# Shaping a minibinder for a DUF86 protein

The target is a DUF86 domain-containing protein from Thermoproteaceae.

Target sequence: MGKIESLISLVKRNVETLDGLVKRHGARGIVEDYVLLNAALHLMQVAIQALIDAASRLAAEAGAEPPAKYSDIPRALAQLGVLEADEAALLRRTIGFRNVVVHGYGALDLGLVTEILDRGLYWDLLKLASRIYAGAVKRGIDP

Starting binder: MTKEEREERLLELFERLEKLDERLAVVYPRVEANGNPEDVAELMRLFKKMREVFIEIDEIFEEQ

The predicted pose of the binder on its target:
């Protein structure tokens, strides 16, 4: 299994695990329970980090300049035609959310977390992951 | 840091993250099922370790 394919599998596993948690407890039940909230946040963080690494690897292997920072990745993939403009914007917002969770945990907007869980927005991570996988396959890069 | 050193460090960090995620997948169902204080403590310790990995990854990506 190639490195990008392995990272996409990690995204899938964490997104599906998170969905199971949401189905059993509901978004409100998760956010109101300190332990469940932390589990949900870490499942999302792992999925997002795997997605970012897969995206970065594809950008570098496809001949684009290697991204030096997170903000370069969505533009690089859009320039390569891997992501449409709206998908690149989604990845940019995803990176922004991830940065808040990692660095600003105490300032985390629980209303936003509730919305993500309640509306199933975490499935967007797998949508982006499948676009990256398809981009790698199309280019003959080690998916 | 050289390009090769950066890639090697990131590979190490992602391997640690993957192992922590695997342990989290074992522990959190036990916490969900019964809330055993020892399992809760282990889960919190895993969260702390994962946060440390995320911060280290950010430091590499934020270097210019």
């Amino acid at each position: 299994m190639g490195k990008i394919e392995s990272l996409i599998s990690l995204v899938k596993r964490n997104v599906e695990t998170l969905d199971g948690l949401v189905k059993r407890h509901g978004a409100r039940g998760i956010v109101e329970d300190y332990v469940l909230l932390n589990a949900a946040l870490h499942l999302m963080q792992v999925a997002i980090q795997a997605l970012i690494d897969a995206a970065s690897r594809l950008a570098a292997e496809a001949g684009a300049e290697p991204p030096a920072k997170y903000s370069d990745i969505p533009r690089a993939l859009a320039q390569l035609g891997v992501l449409e403009a709206d998908e690149a914007a989604l990845l940019r917002r995803t990176i922004g959310f991830r940065n808040v969770v990692v660095h600003g945990y105490g300032a985390l907007d629980l209303g936003l977390v509730t919305e993500i869980l309640d509306r199933g927005l975490y499935w967007d991570l797998l949508k982006l992951a499948s676009r990256i996988y398809a981009g790698a396959v199309k280019r003959g890069i080690d998916p | 840091m050289t390009k090769e050193e950066r890639e090697e460090r990131l590979l190490e960090l992602f391997e640690r993250l993957e192992k922590l995620d695997e342990r989290l997948a074992v522990v959190y169902p036990r916490v969900e099922a019964n809330g055993n204080p020892e399992d809760v403590a282990e889960l919190m310790r895993l969260f702390k370790k994962m946060r440390e990995v995320f911060i280290e990854i950010d430091e590499i990506f934020e270097e210019q």

Nothing here is tested at the bench: all structures and effects on binding are computed predictions.

## Across the two helices

In the binder, Leu11 on helix 1 grazes target Lys3 and Arg57, while Arg51 on helix 2 hydrogen-bonds to the backbone of target Val102. Will the target be held less tightly after p.Leu11Asp and p.Arg51Ser?

Prediction: No, more tightly, and both changes stay. Asp11 forms a salt bridge with target Arg57, and Ser51 hydrogen-bonds to target His42. Placing an acid near basic residues plausibly helps, but either change could be responsible.

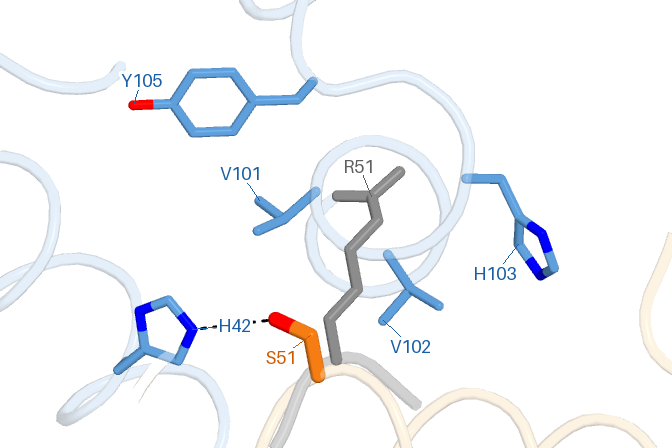
The change p.Arg51Ser near target His42 and Val102, with the old side chain gray, the new one orange and target residues blue. Only one of the repeated predictions is pictured each time, with dashes for its possible hydrogen bonds; the text follows the consensus of the predictions, so the two can differ.

Binder Phe54, on helix 2, rests against target Gln45, Val46, Gln49 and Val102. Up, down or flat: where does p.Phe54Met take binding?

Prediction: Down, so Phe54 stays. The model cannot place this design with confidence, leaving no reliable contacts to explain the loss.

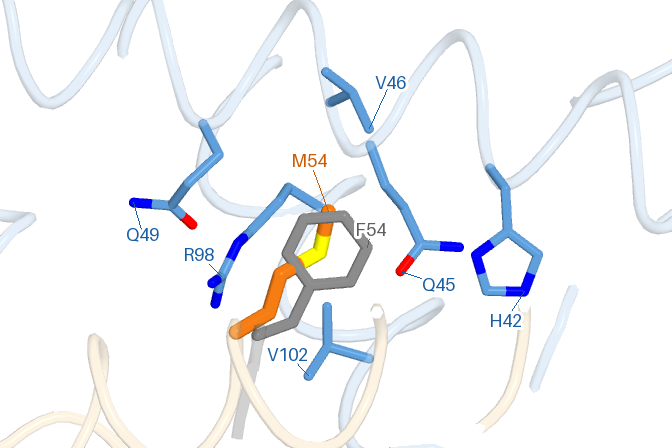
The change p.Phe54Met near target Gln45, Val46, Gln49 and Val102.

Binder Glu22 just reaches target Arg13, and binder Phe61, late in helix 2, lies against target Lys69 and Tyr70. Should p.Glu22Asp with p.Phe61Tyr bind worse than the best design so far?

Prediction: No, better, and both are kept. Asp22 makes a salt bridge with target Arg13, Tyr61 still meets target Tyr70, and binder Asp11 gains a bridge to target Lys3. Better charge pairing may contribute, though neither change is isolated.

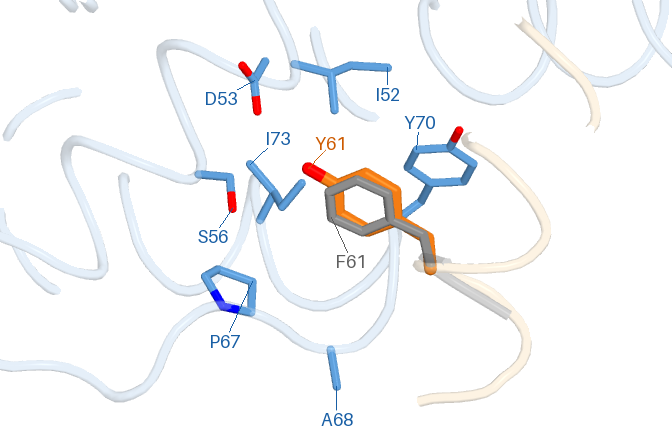
The change p.Phe61Tyr near target Asp53, Ser56 and Tyr70.

Binder Tyr61 now leans on target Tyr70. Does binding go down after p.Tyr61Asp?

Prediction: No, it stays about level, and Tyr61 remains. Asp61 keeps the contact and hydrogen-bonds to the backbone of target Tyr70. New packing elsewhere may offset lost links, such as binder Arg6 to target Pro67.

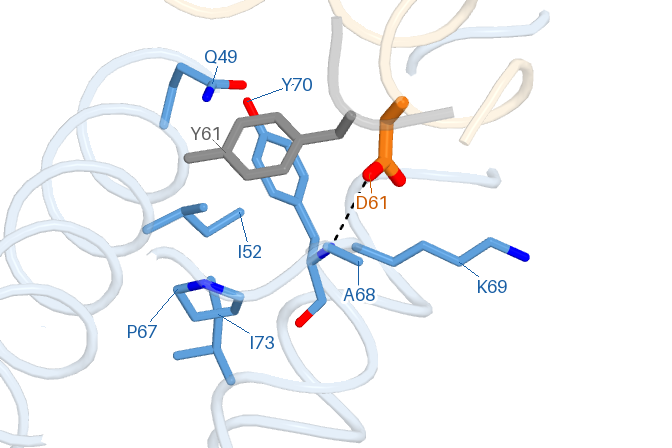
The change p.Tyr61Asp near target Lys69 and Tyr70.

Binder Met50, midway along helix 2, sits against target His42. Does p.Met50Glu improve recognition of the target?

Prediction: Yes, recognition improves, and Glu50 is adopted. It hydrogen-bonds to target His42, while binder Ser51 loses its own bond there. A carboxylate probably suits this polar ring better than methionine does.

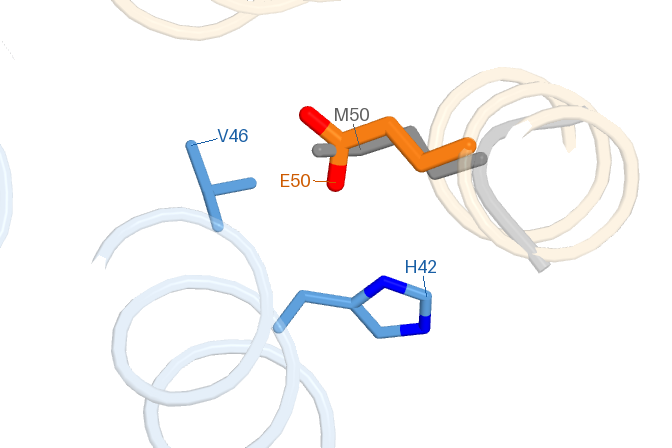
The change p.Met50Glu near target His42 and Val46.

## Around the target's Asp53 and Tyr34

Binder Phe14, on helix 1, covers target Leu7, Gln49, Ala50 and Asp53, and binder Glu50 bonds to target His42. Is p.Phe14Gln with p.Glu50Met a gain-of-binding design?

Prediction: No, it loses binding and is dropped. Gln14 hydrogen-bonds to target Arg57 but keeps only Leu7 of its former partners. Met50 returns to simple packing, undoing the previous improvement, which could itself explain the loss.

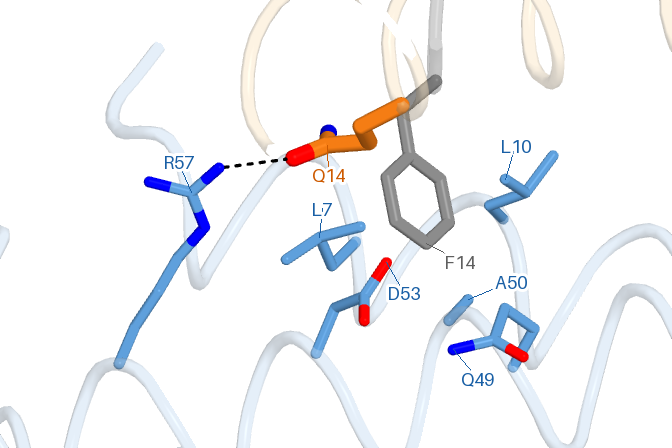
The change p.Phe14Gln near target Leu7, Asp53 and Arg57.

Binder Asp21 hydrogen-bonds to target Asn14. Binder Tyr61, as now modelled, bonds to target Asp53 and nestles among Ile52, Ser56, Tyr70 and Ile73. Will the target be held less tightly after p.Asp21Ile and p.Tyr61Gln?

Prediction: Yes, far less tightly, and neither is kept. Ile21 meets target Val46 but cannot supply the hydrogen bond. Gln61 retains only target Tyr70, with which binder Asp58 loses contact. Since position 61 tolerates aspartate, suspicion leans toward Ile21, without proof.

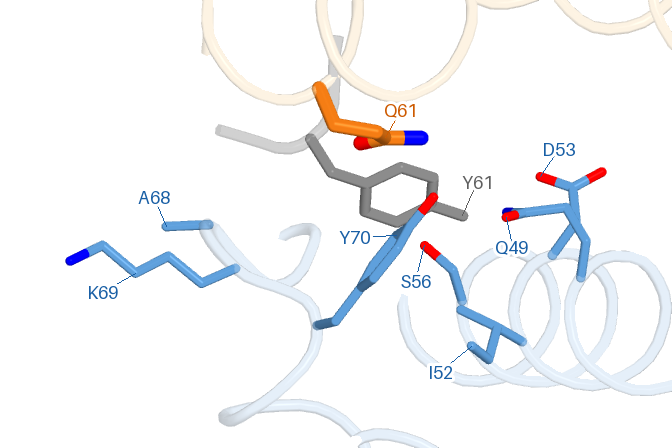
The change p.Tyr61Gln near target Ile52, Asp53, Ser56 and Tyr70.

Binder Met44, early in helix 2, lies on target Tyr34 and Val35. Does p.Met44Gln send binding up, down or nowhere?

Prediction: Down, so Met44 stays. Gln44 only skims these residues and target Asn38. A polar amide may cover this hydrophobic patch less well, at least in this design.

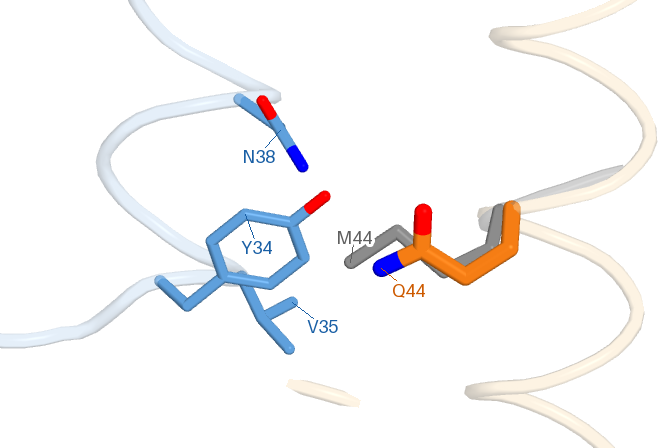
The change p.Met44Gln near target Tyr34, Val35 and Asn38.

Binder Leu10, on helix 1, brushes target Asp53 and Arg57. Should we expect p.Leu10His to bind worse than the best design so far?

Prediction: Yes, worse, and it is set aside. His10 contacts and hydrogen-bonds to target Asp53, but binder Asp58 loses its bond to target Tyr70. A local gain may be outweighed by disturbance elsewhere.

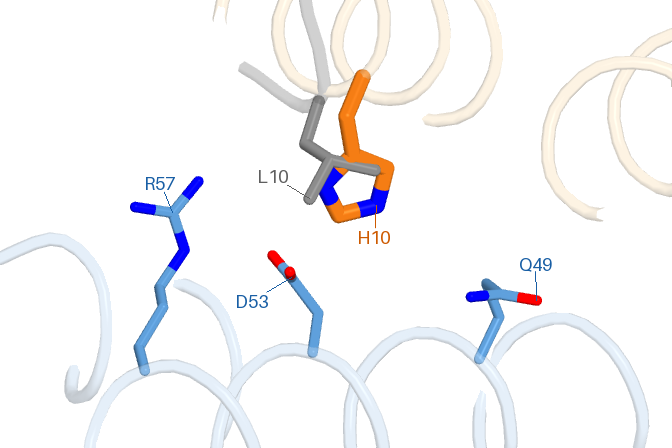
The change p.Leu10His near target Asp53 and Arg57.

Binder Phe14 still spans the patch around target Leu7 and Ala50, and binder Asp21 bonds to target Asn14. Does binding fall after p.Phe14Gln and p.Asp21Ser?

Prediction: Yes, it falls, and both are discarded. Ser21 preserves the bond, and Gln14 again trades packing for a bond to target Arg57. Reduced packing or the missing negative charge could be the cause.

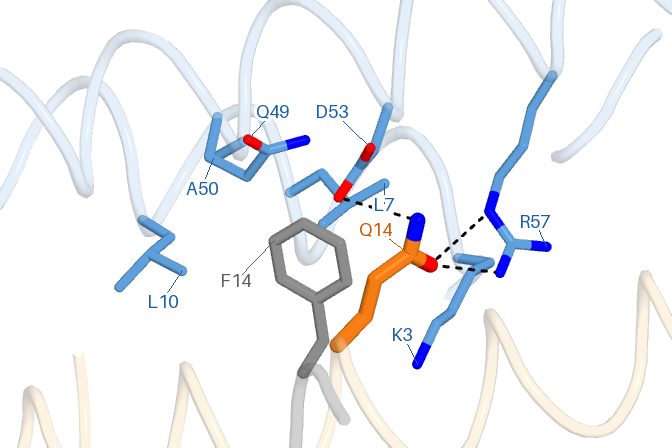
The change p.Phe14Gln near target Leu7, Ala50 and Arg57.

## Near the target's Ala39, Tyr70 and Arg13

Binder Phe47, on helix 2, fits against target Asn38, Ala39 and His42. Is recognition better with p.Phe47Tyr?

Prediction: No, it is far worse, and Phe47 stays. Tyr47 hydrogen-bonds to the backbone of target Ala39 instead of packing against that residue. The site probably has little room for a hydroxyl, and burying one means stripping away its water.

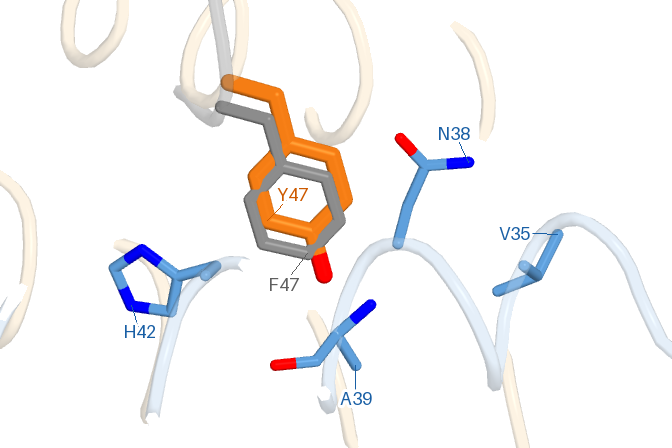
The change p.Phe47Tyr near target Asn38, Ala39 and His42.

Binder Glu62, in the tail after helix 2, scarcely meets target Tyr70. Does p.Glu62Phe count as a gain in binding?

Prediction: No, it is a loss, and Glu62 remains. Phe62 merely grazes target Ala68, so the ring finds little to cover. The contacts do not clearly explain the decline.

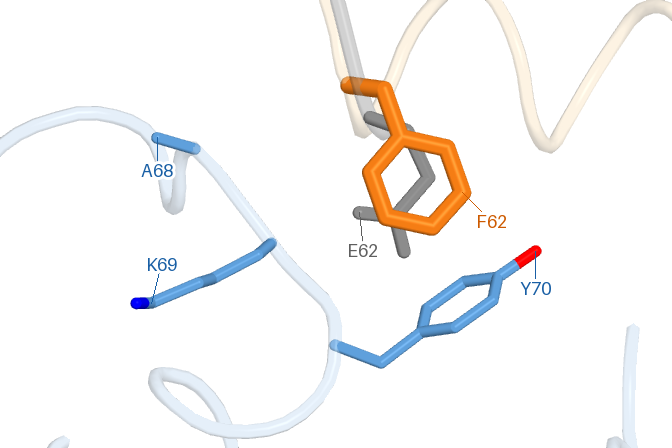
The change p.Glu62Phe near target Ala68 and Tyr70.

Binder Tyr28, late in helix 1, touches target Ala39. Will p.Tyr28Leu loosen the hold on the target?

Prediction: No, it tightens it, and Leu28 is carried forward. It reaches both Ala39 and Leu21 of the target, and binder Glu32 also settles against Leu21. A smaller, wholly nonpolar side chain seems to fit better.

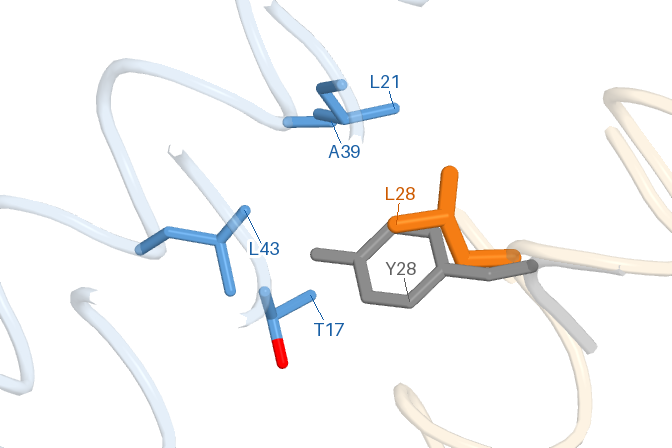
The change p.Tyr28Leu near target Leu21 and Ala39.

Binder Ala25, a helical turn earlier, has no lasting contact with the target. Up, down or flat after p.Ala25Ile?

Prediction: Up, and Ile25 is kept. It lies against target Arg13, and binder Asp21 gains contact with target Val46. Isoleucine likely fills empty space beside the arginine, whose hydrocarbon stem offers a packing surface.

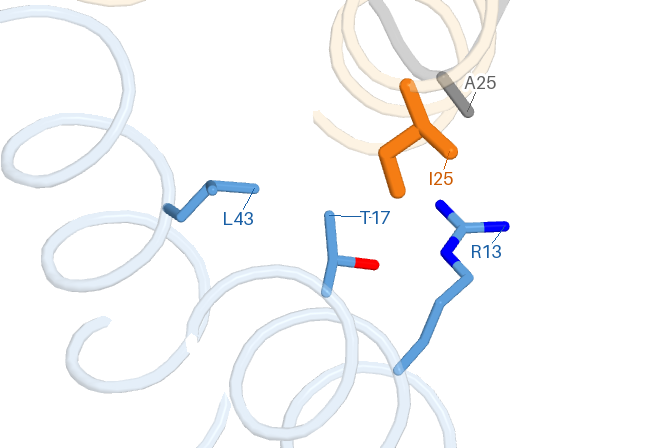
The change p.Ala25Ile near target Arg13 and Thr17.

## The rim and the packed center

Binder Glu18, on helix 1, lightly touches target Leu10 and Arg13. Should p.Glu18Ala bind worse than the best design so far?

Prediction: No, about the same, and Glu18 is retained. Ala18 still skims target Arg13. The glutamate apparently contributes little, despite the nearby positive charge.

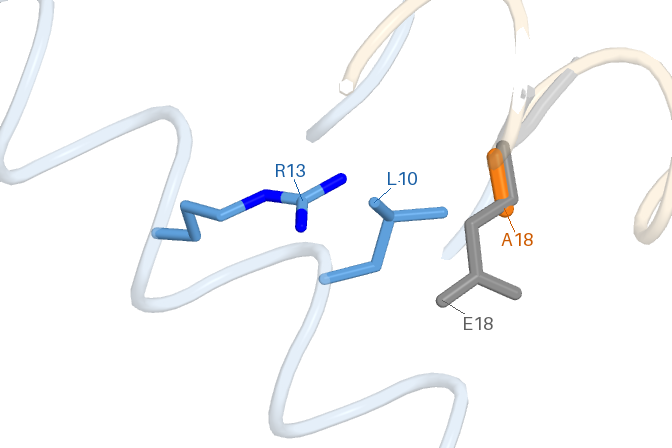
The change p.Glu18Ala near target Leu10 and Arg13.

Binder Phe14 and Phe54 both press on target Gln49 and its surroundings. Does binding drop when p.Phe14Gln and p.Phe54Met come together?

Prediction: No, it holds about level, and both rings stay. Gln14 packs only against target Leu7, but Met54 keeps the phenylalanine's packing partners. Each change appeared earlier in weaker designs. The binder's improvements since then may cushion them, though the contacts do not settle this.

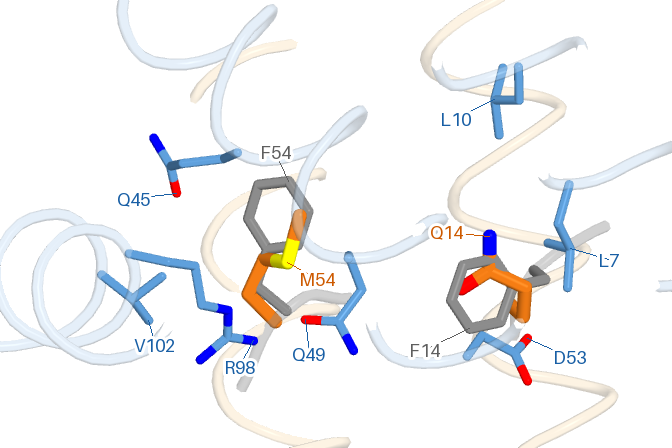
The changes p.Phe14Gln and p.Phe54Met near target Leu7, Gln49 and Val102.

Binder Val40, on helix 2, makes no consistent contact with the target. Does p.Val40Ile improve recognition?

Prediction: No, recognition is essentially unaffected, and Val40 remains. Ile40 just reaches target Val35, probably too lightly to matter.

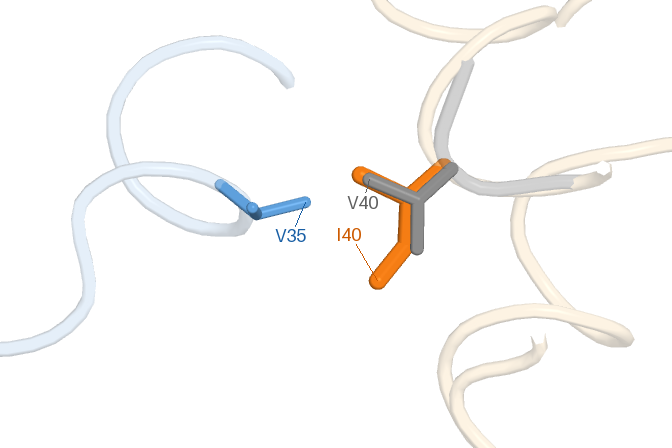
The change p.Val40Ile near target Val35.

Binder Met44 now rests on target Tyr34 alone. In this setting, is p.Met44Gln a gain-of-binding change?

Prediction: No, it is about neutral, and Met44 stays. Gln44 grazes target Tyr34 and Val35. With its packing on Val35 already gone, methionine may have less to lose than before.

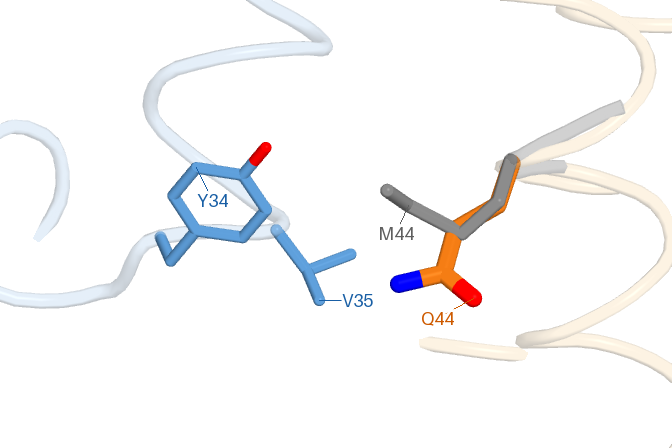
The change p.Met44Gln near target Tyr34 and Val35.

## What the target wants from a binder

The best design carries p.Leu11Asp, p.Glu22Asp, p.Ala25Ile, p.Tyr28Leu, p.Met50Glu, p.Arg51Ser and p.Phe61Tyr. It is predicted to bind far better than the starting binder, with a confidently modelled interface.

Final binder: MTKEEREERLDELFERLEKLDDRLIVVLPRVEANGNPEDVAELMRLFKKESEVFIEIDEIYEEQ

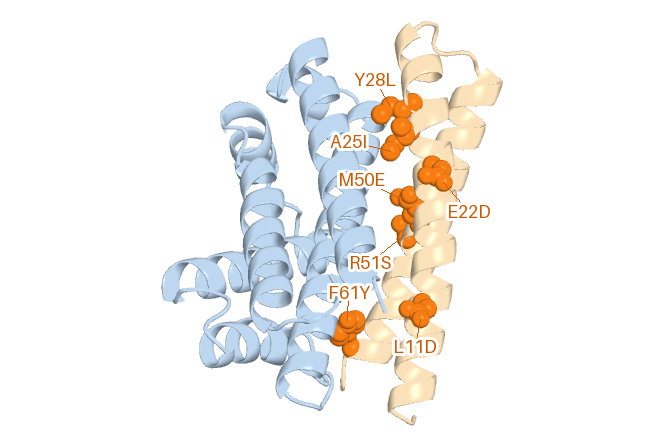
The whole final complex, with the target pale blue, the binder pale orange and side chains that differ from the start as orange spheres.

The predictions favor acidic binder residues facing the target's basic and polar groups: Asp11 at Arg57, Asp21 at Arg13 and Asn14, Asp22 at Arg13, and Glu50 at His42. Of these, only Glu50 is tried as a lone change. Binder Glu32 and Asp58, never varied, add salt bridges to target Arg24 and Arg98.

They also favor well-fitted nonpolar side chains on the binder: Ile25 beside target Arg13, Leu28 against target Leu21 and Ala39, and above all Phe47 at target Ala39 and His42. Binder Phe14, Met44 and Phe54 supply further packing, though the cost of replacing them depends on the surrounding design. Binder Tyr61 sits well against target Tyr70, but aspartate does about as well there, and binder positions 18 and 40 tolerate the changes tried.

The predictions argue against tyrosine at binder position 47, histidine at 10 and phenylalanine at 62, and more tentatively against removing the charge at 21. A new hydrogen bond is not enough by itself, since several designs gain one and are still predicted to bind worse.